Client: The target is a chromate resistance protein from the Terrabacteria group.
Target sequence: MLFAGRWCADPPHHHDMAVWEKTEVKWVTRQRPKTDRIACPWLIRRFIDPAADILYVPHDQVLATADRYGAHSFDAPGAEYTHRAAKCSFEVLLEEFGLSRDPALVRLAAIVHAADVADDLHTDPLGAGLLAIGEGGLAVESDDLRLLEKGSFIYDALYAWCQQAVAPPSQSATGDV
Starting minibinder: QSREELEAEERRLRRIQLRLKYAMKRLKRGLRRAKAKGDEAEARRLKRKMRKVEAMIAEVKMMIAEVEARLAQ

Backbone model:
Amino acid sequence: MLFAGRWCADPPHHHDMAVWEKTEVKWVTRQRPKTDRIACPWLIRRFIDPAADILYVPHDQVLATADRYGAHSFDAPGAEYTHRAAKCSFEVLLEEFGLSRDPALVRLAAIVHAADVADDLHTDPLGAGLLAIGEGGLAVESDDLRLLEKGSFIYDALYAWCQQAVAPPSQSATGDV
Amino acid sequence: QSREELEAEERRLRRIQLRLKYAMKRLKRGLRRAKAKGDEAEARRLKRKMRKVEAMIAEVKMMIAEVEARLAQ
Repeated sequence: MLFAGRWCADPPHHHDMAVWEKTEVKWVTRQRPKTDRIACPWLIRRFIDPAADILYVPHDQVLATADRYGAHSFDAPGAEYTHRAAKCSFEVLLEEFGLSRDPALVRLAAIVHAADVADDLHTDPLGAGLLAIGEGGLAVESDDLRLLEKGSFIYDALYAWCQQAVAPPSQSATGDV
Repeated sequence: QSREELEAEERRLRRIQLRLKYAMKRLKRGLRRAKAKGDEAEARRLKRKMRKVEAMIAEVKMMIAEVEARLAQ
């Protein structure tokens, strides 16, 4: 029933584009998120789609669930936004949505990559810490949506740290703190 | 237009593109169901909607490309 009213789409005009901006979009990935499956929904909600509805499902149900609801899929085998060659799903989303222009997001992506890609753990000194937080989160929170909400603060803080780390030096940047 | 205004416009256009792609996924599912039921009238209706959404996706893609070109300058 709801999809019929949401499907009344004429070519985008100023008024019609406002209606499209309010449409809730579902995103689906594998349950029990550790690193990339917290980082990606954080990126989606903060920079891509603030109204995103995140679904965590069993490993083998991601593509079927995406088809059932017309959802976008991420960080799962065969998903729309997933690991490509040497890039993790977070990096893929960054590129697909034109977010590589934000140097703080690029800095954050290096940390997420190191935490998510086992062979590259040593490529960023913050990777092991983020990985430990992700593994610990699974042990202390069994509800994946609550885990996402708690993990989102960690990524907000890490993004703010990345903003300072990439900020241009000022005349007082050296030695002031 | 400032760089900040162009970046905000790109984000807005990409959200619209995302929602149009989502609409297309749901239309394709509806079309498969209509074909399975032999509902030719509903299948024709959905195909017409799909063509409209495809045209809107192409339009938004061109608008994004224009914004990206300005940002690259």

Consultant: All structures and effects of sequence changes here are inferred from computational predictions, not measured.

Client: With L18H, A23T, L27V and R29E in the binder, is binding tightened or loosened?

Consultant: Leu18 rests against the target's Trp27, Asp49, His72 and Phe97, Ala23 against its Trp20, and Arg29 hydrogen-bonds to its Arg68 backbone; Leu27 has no lasting contact. Predicted binding is greatly loosened, and no reliable pose emerges. Polar histidine may suit Leu18's largely aromatic surroundings poorly, though any of the replacements could contribute. The starting design remains the parent sequence.

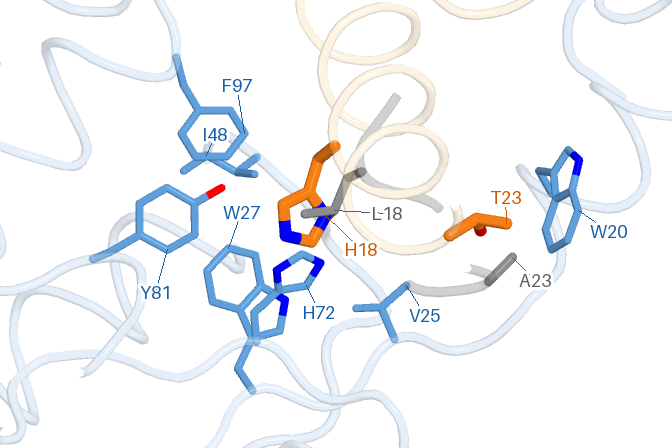
L18H and A23T near target Trp20, Trp27, His72 and Phe97, with old side chains gray, new ones orange and target residues blue. The close-ups each come from a single predicted structure, whose polar contacts are dashed; a bond that most other predictions lack is treated as absent in the text.

Client: Do R14K and K25H damage the interface?

Consultant: Arg14 hydrogen-bonds to the target's Glu96 backbone and touches Phe97; Lys25 lies along target Gly70, Ala71 and His72 and pairs with Glu80. Yes, predicted binding suffers badly. Lys14 keeps only target Phe97, His25 only target Gly70, and binder Leu18 leaves target Asp49. Lysine's shorter reach may cost the backbone bond, but its effect isn't isolated.

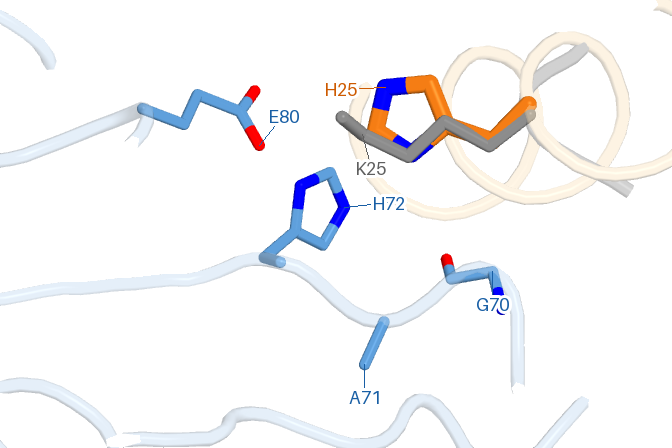
K25H beside target Gly70, Ala71, His72 and Glu80.

Client: Do L18V, R32M, M56A and L71R make a better or a worse binder?

Consultant: Leu18 sits among the target's aromatic rings, and Arg32 forms a salt bridge with its Asp67. On the binder's second helix, Met56 grazes target Trp20 and Leu71 meets target Arg101. A far worse binder is predicted, with no dependable placement. Valine may be too short to replace Leu18, and methionine cannot keep the salt bridge.

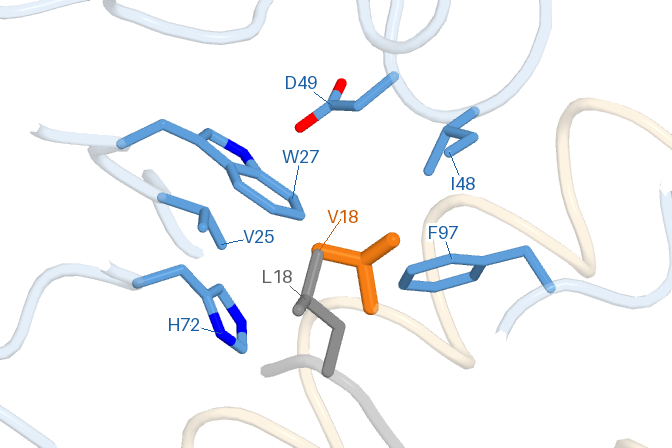
L18V among target Trp27, Asp49, His72 and Phe97.

Client: With L18M, R19W, R29H and K52V, is binding tightened or loosened?

Consultant: Besides Leu18 and Arg29, this alters Lys52, which is off the interface, and Arg19, which bonds to the backbone of target Trp20, Glu21 and Thr23 and pairs with Asp49. Much loosened, by the look of the prediction, which settles on no clear pose. Tryptophan probably cannot reproduce arginine's charged network.

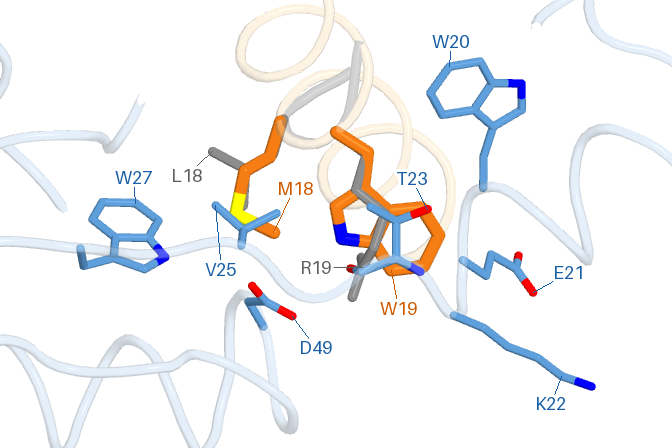
R19W and L18M overlaid on the parent pose, near target Trp20, Glu21, Trp27 and Asp49.

Client: Can you tell me whether K25I, R26S, L27T and R29Y damage the interface?

Consultant: Lys25, Arg26 and Arg29 line the target's stretch from Arg68 to His72, with Arg26 bonding to its Tyr69 backbone; Leu27 stays clear. Yes, binding is expected to suffer severely. The pose is uncertain, so contacts cannot single out a culprit.

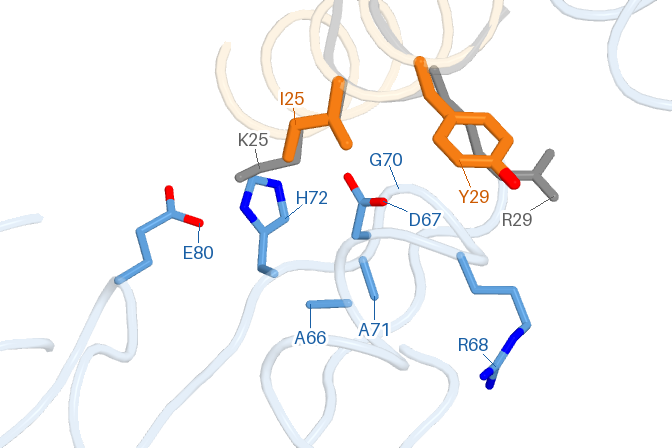
K25I and R29Y overlaid on the parent pose, near target Asp67, Arg68, His72 and Glu80.

Client: Is the binder better or worse with Y22F and R26V?

Consultant: Both old residues hydrogen-bond to the target's Tyr69 backbone, and Tyr22 also touches its Val25, Lys26, Gly70 and Ala71. Worse, according to the prediction. Phe22 retains only target Val25 and Gly70, and binder Val26 makes no stable contact. Neither side chain can donate a hydrogen bond, which this exposed backbone seems to favor.

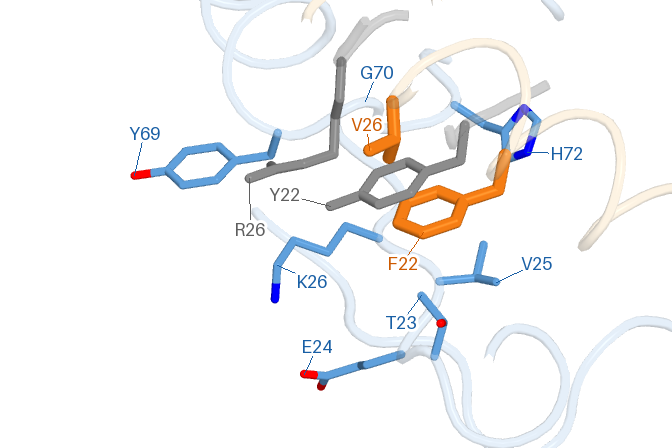
Y22F and R26V near target Val25, Lys26, Tyr69 and Gly70.

Client: Do L18M, R19L, Y22I and R26K tighten or loosen binding?

Consultant: Leu18 meets the target's aromatic rings, while Arg19, Tyr22 and Arg26 all bond to its backbone. Modelled binding loosens greatly, leaving no trustworthy pose. Leucine and isoleucine side chains cannot supply those bonds, a plausible cause. None of these replacements is kept.

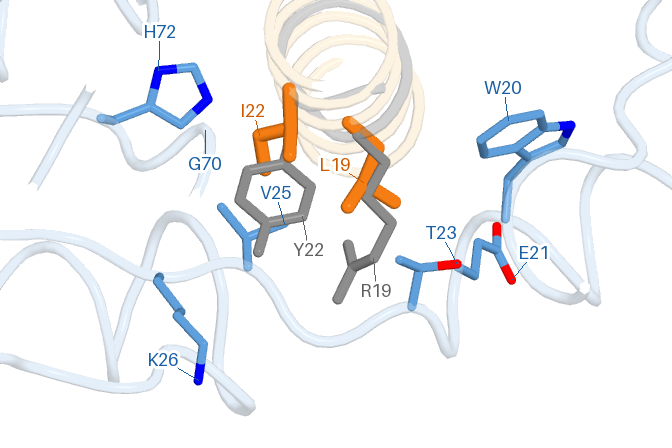
R19L and Y22I overlaid on the parent pose, near target Trp20, Glu21, Val25 and Gly70.

Client: Do Y22Q and R29Y damage the interface?

Consultant: Tyr22 and Arg29 bond to the backbone of target Tyr69 and Arg68, respectively. No, predicted binding benefits greatly. Gln22 bonds to the backbone of target Glu24 and Lys26, still touching Val25 and Gly70, while Tyr29 lies against target Asp67 and Arg68. Binder Arg15 gains the target Asp49 contact that Leu18 loses, and binder Met56 settles onto target Trp20. Glutamine's amide both donates and accepts hydrogen bonds, which may suit this backbone, though the credit cannot be divided. Both replacements enter the parent sequence.

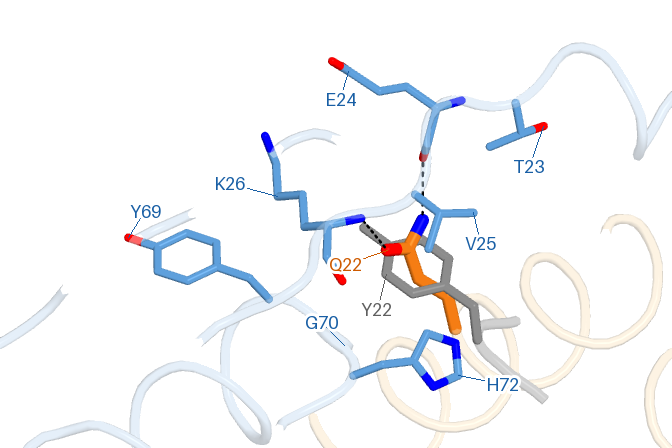
Y22Q beside target Glu24, Val25, Lys26, Tyr69 and Gly70.

Client: On the parent sequence carrying Gln22 and Tyr29, do R14K, R19P, M56W and V60L make a better or a worse binder?

Consultant: Arg14 and Arg19 bond to the target's backbone; Met56 and Val60 touch its Met17, and Met56 also its Trp20. A much worse binder is predicted, without a convincing pose. Proline removes Arg19's network and probably disturbs the helix too.

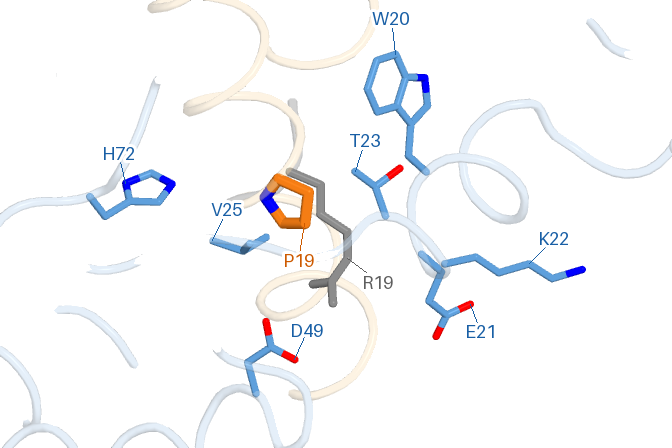
R19P overlaid on the parent pose, near target Trp20, Glu21, Thr23 and Asp49.

Client: With R11S and L20V, is binding tightened or loosened?

Consultant: Arg11 only brushes target Phe47, and Leu20 leans on target Trp20. Seemingly neither, in the prediction. Ser11 has no lasting contact, and Val20 still reaches Trp20, although binder Met56 loses it. Both positions appear to tolerate smaller residues. The parent sequence is unchanged.

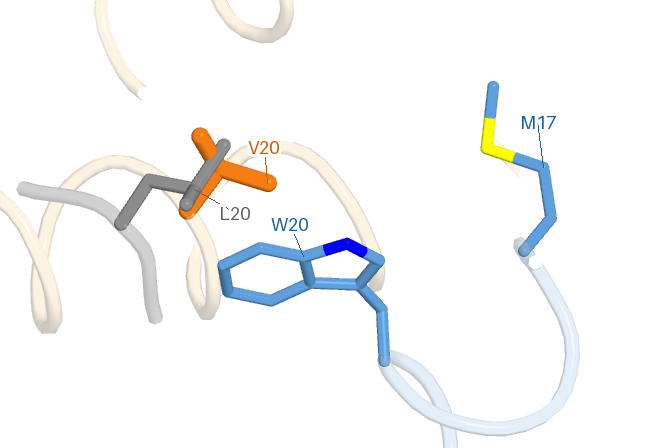
L20V beside target Met17 and Trp20.

Client: Would E10W, R15N, A23I and K25L damage the interface?

Consultant: Glu10 pairs with target Arg101 and Lys25 with target Glu80; Arg15 touches the target's Ile48 and Asp49, and Ala23 its Trp20. Yes, predicted binding suffers heavily. The binder shifts: Trp10 meets target Arg101, which Asn15 grazes, Ile23 meets target Met17 and Trp20, and Leu25 target Trp27 and His72. This packing apparently cannot repay the lost salt bridges and binder Arg14's lost backbone bond.

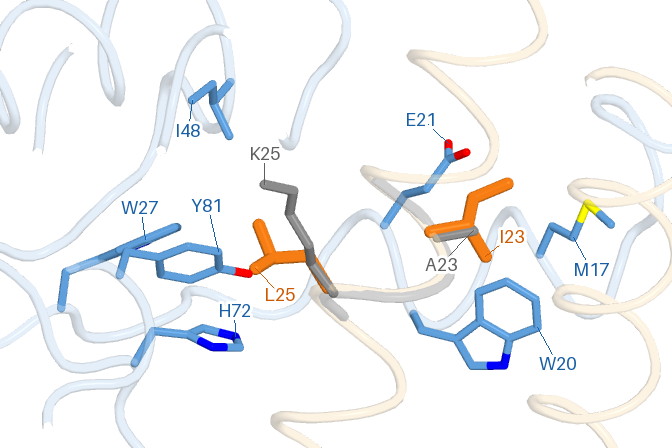
K25L and A23I near target Met17, Trp20, Trp27 and His72, with the old binder overlaid on the new pose.

Client: Is a variant with R3E, K25Y, R26W and L71F better or worse?

Consultant: Arg3 sits near the like-charged target Arg101, which Leu71 skims. Lys25 contacts target Gly70 and Glu80, and Arg26 target Tyr69. Far worse in predicted binding, with its placement unresolved. Two bulky neighboring rings may crowd the surface around target Gly70.

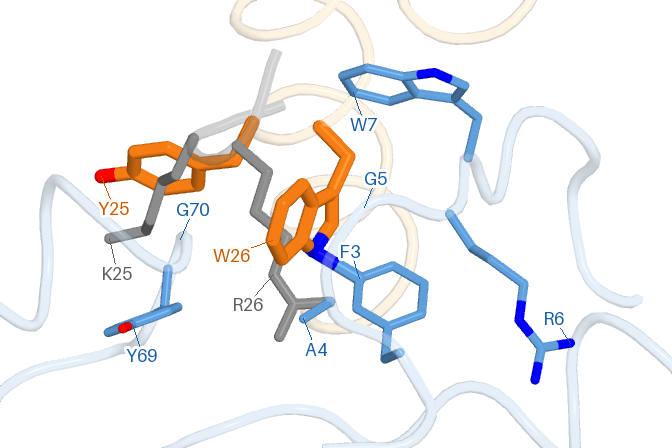
R26W and K25Y with target Phe3, Trp7, Tyr69 and Gly70.

Client: Do E10D, R19D, K21R and R26W tighten or loosen binding?

Consultant: Glu10 and Arg19 pair with target Arg101 and Asp49, Lys21 grazes target His72, and Arg26 bonds to target Tyr69. Modelled binding loosens sharply, and the binder sits differently. Asp19 pairs with target Arg45 and Arg46, Trp26 finds a patch including target Phe47, Asp156 and Tyr159, and binder Asp10 and Arg21 have no stable partners. Reversing the charge beside target Asp49 probably disfavors the original pose.

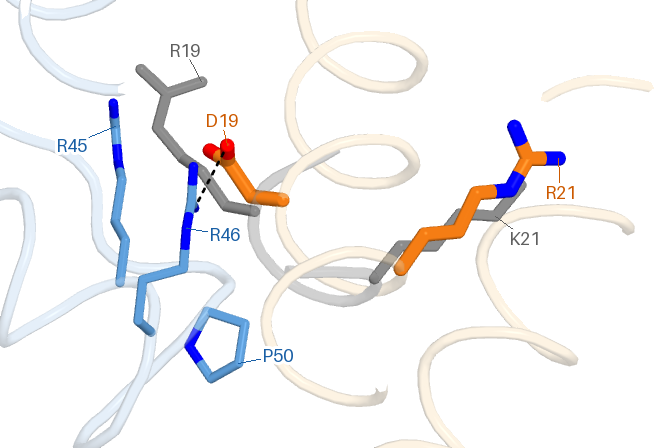
R19D and K21R with target Arg45, Arg46 and Pro50, the old binder overlaid on the new pose.

Client: Do E10D and Q22D harm the interface?

Consultant: Glu10 pairs with target Arg101, and Gln22 bonds to the backbone of target Glu24 and Lys26. Yes, binding is expected to suffer greatly, and no pose is reliable. Aspartate may fall short at both positions, and it lacks glutamine's hydrogen-bond donor.

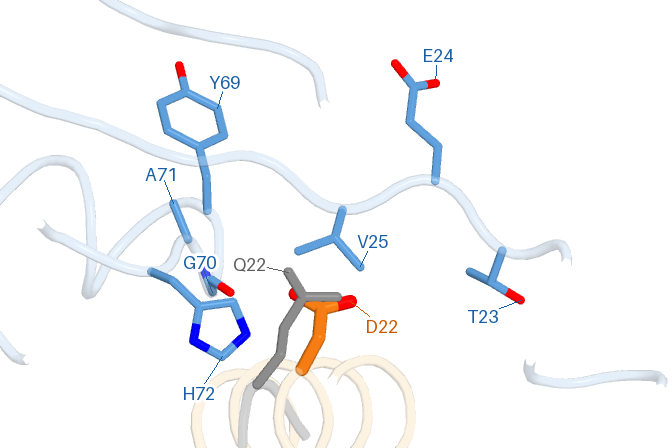
Q22D near target Glu24, Val25, Tyr69 and Gly70.

Client: Do R11M, K25G, K28R and A72N give a better or a worse binder?

Consultant: Arg11 brushes target Phe47, Lys25 contacts target Gly70 and Glu80, and Lys28 and Ala72 have no steady partners. A better binder is predicted. In a shifted pose, Met11 nestles against target Ile48, Phe97 and Leu99, Gly25 hardly touches the target, and Arg28 and Asn72 stay free. Binder Glu7, Arg15 and Leu18 gain target Arg101, the Ile48 backbone and Val25, respectively, while Met56 leaves target Met17. The hydrophobic packing plausibly helps outweigh the lost salt bridge, but no replacement is isolated. All four join the parent sequence.

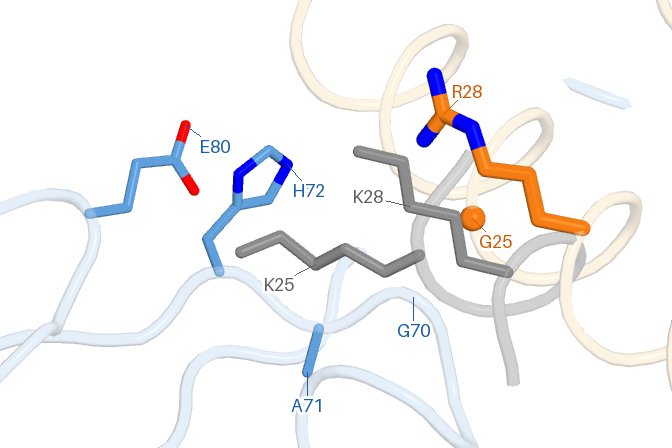
K25G and K28R with target Gly70, Ala71, His72 and Glu80.

Client: With A23Y and R26Q, is binding tightened or loosened?

Consultant: Ala23 touches target Trp20; Arg26 bonds to the target's Tyr69 backbone, close to its like-charged Lys26. Neither, the prediction suggests. The pose shifts, Tyr23 reaches target Phe3, Pro11 and Trp20, and Gln26 keeps the bond while adding Phe3. The extra contacts bring no evident benefit, so the parent sequence stands.

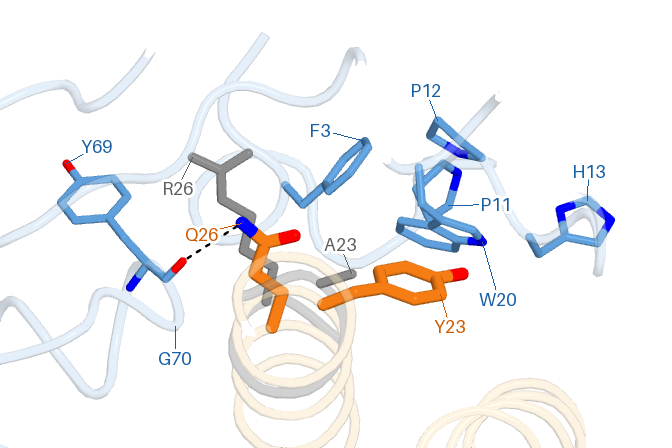
R26Q and A23Y near target Phe3, Pro11, Trp20 and Tyr69.

Client: Would R26Q and E68Q damage the interface?

Consultant: Arg26 holds target Tyr69, while Glu68 lacks a regular contact. No, predicted binding holds. Gln26 preserves the packing and backbone bond, suggesting that a donor matters more than charge here. Neither replacement is carried forward.

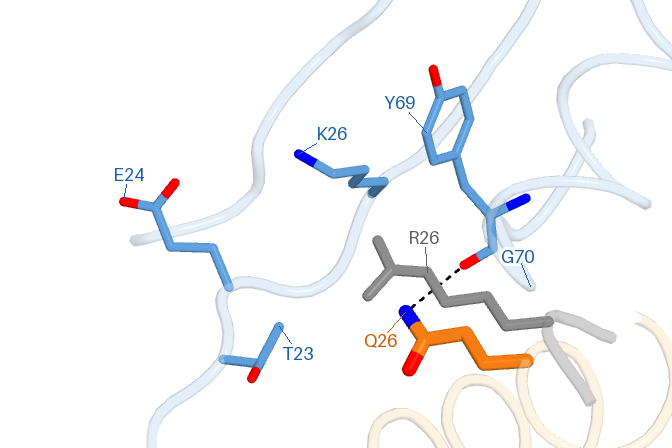
R26Q beside target Lys26, Tyr69 and Gly70.

Client: Is the binder better or worse with M11F and R19N?

Consultant: Met11 lies against target Ile48, Phe97 and Leu99; Arg19 bonds to the backbone of target Glu21 and Thr23 and pairs with Asp49. Worse, in the prediction. Phe11 touches target Phe47, Ile48 and Pro50 instead, and Asn19 bonds to the target's Trp20 backbone without the salt bridge. Either change could be responsible, amid other contacts gained and lost nearby.

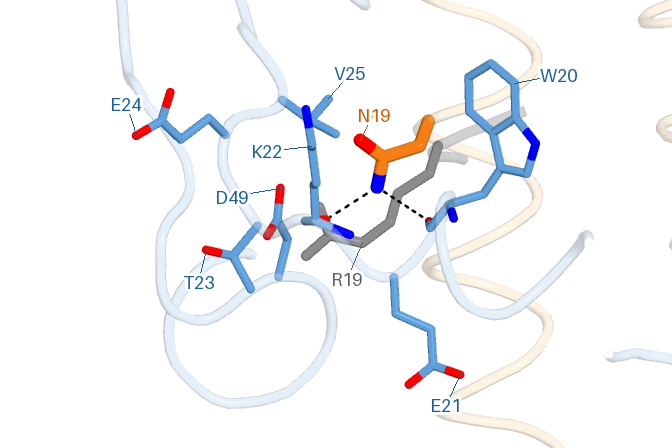
R19N near target Trp20, Glu21, Thr23 and Asp49.

Client: Which design is best overall?

Consultant: The one carrying R11M, Y22Q, K25G, K28R, R29Y and A72N. Its interface is confidently modelled, and its predicted binding is far better than at the start.
Final sequence: QSREELEAEEMRLRRIQLRLKQAMGRLRYGLRRAKAKGDEAEARRLKRKMRKVEAMIAEVKMMIAEVEARLNQ

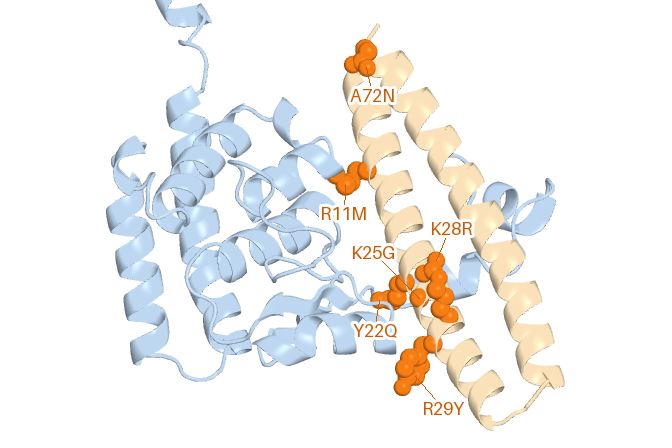
The final complex, with target pale blue, binder pale orange and side chains that differ from the start as orange spheres.

Client: What does this target want from a binder?

Consultant: The predictions favor an interface carried mainly by the binder's first helix, mixing hydrophobic packing with hydrogen bonds to the target's backbone. Aliphatic Met11 and Leu18 cover target Ile48, Leu99, Phe97 and Trp27. Binder Arg14, Arg15, Arg19 and Gln22 supply backbone bonds, as does arginine or glutamine at 26. Binder Glu7 and Glu10 pair with target Arg101, Arg19 with target Asp49, and Arg32 with target Asp67, where binder Tyr29 also rests.

Binder positions 20 and 23 appear more permissive, and 25 can do without its salt bridge. The predictions argue against replacing Leu18 or Arg19, putting nonpolar residues or aspartate at 22, or shortening Glu10 or Arg14, although each warning comes from variants with several replacements.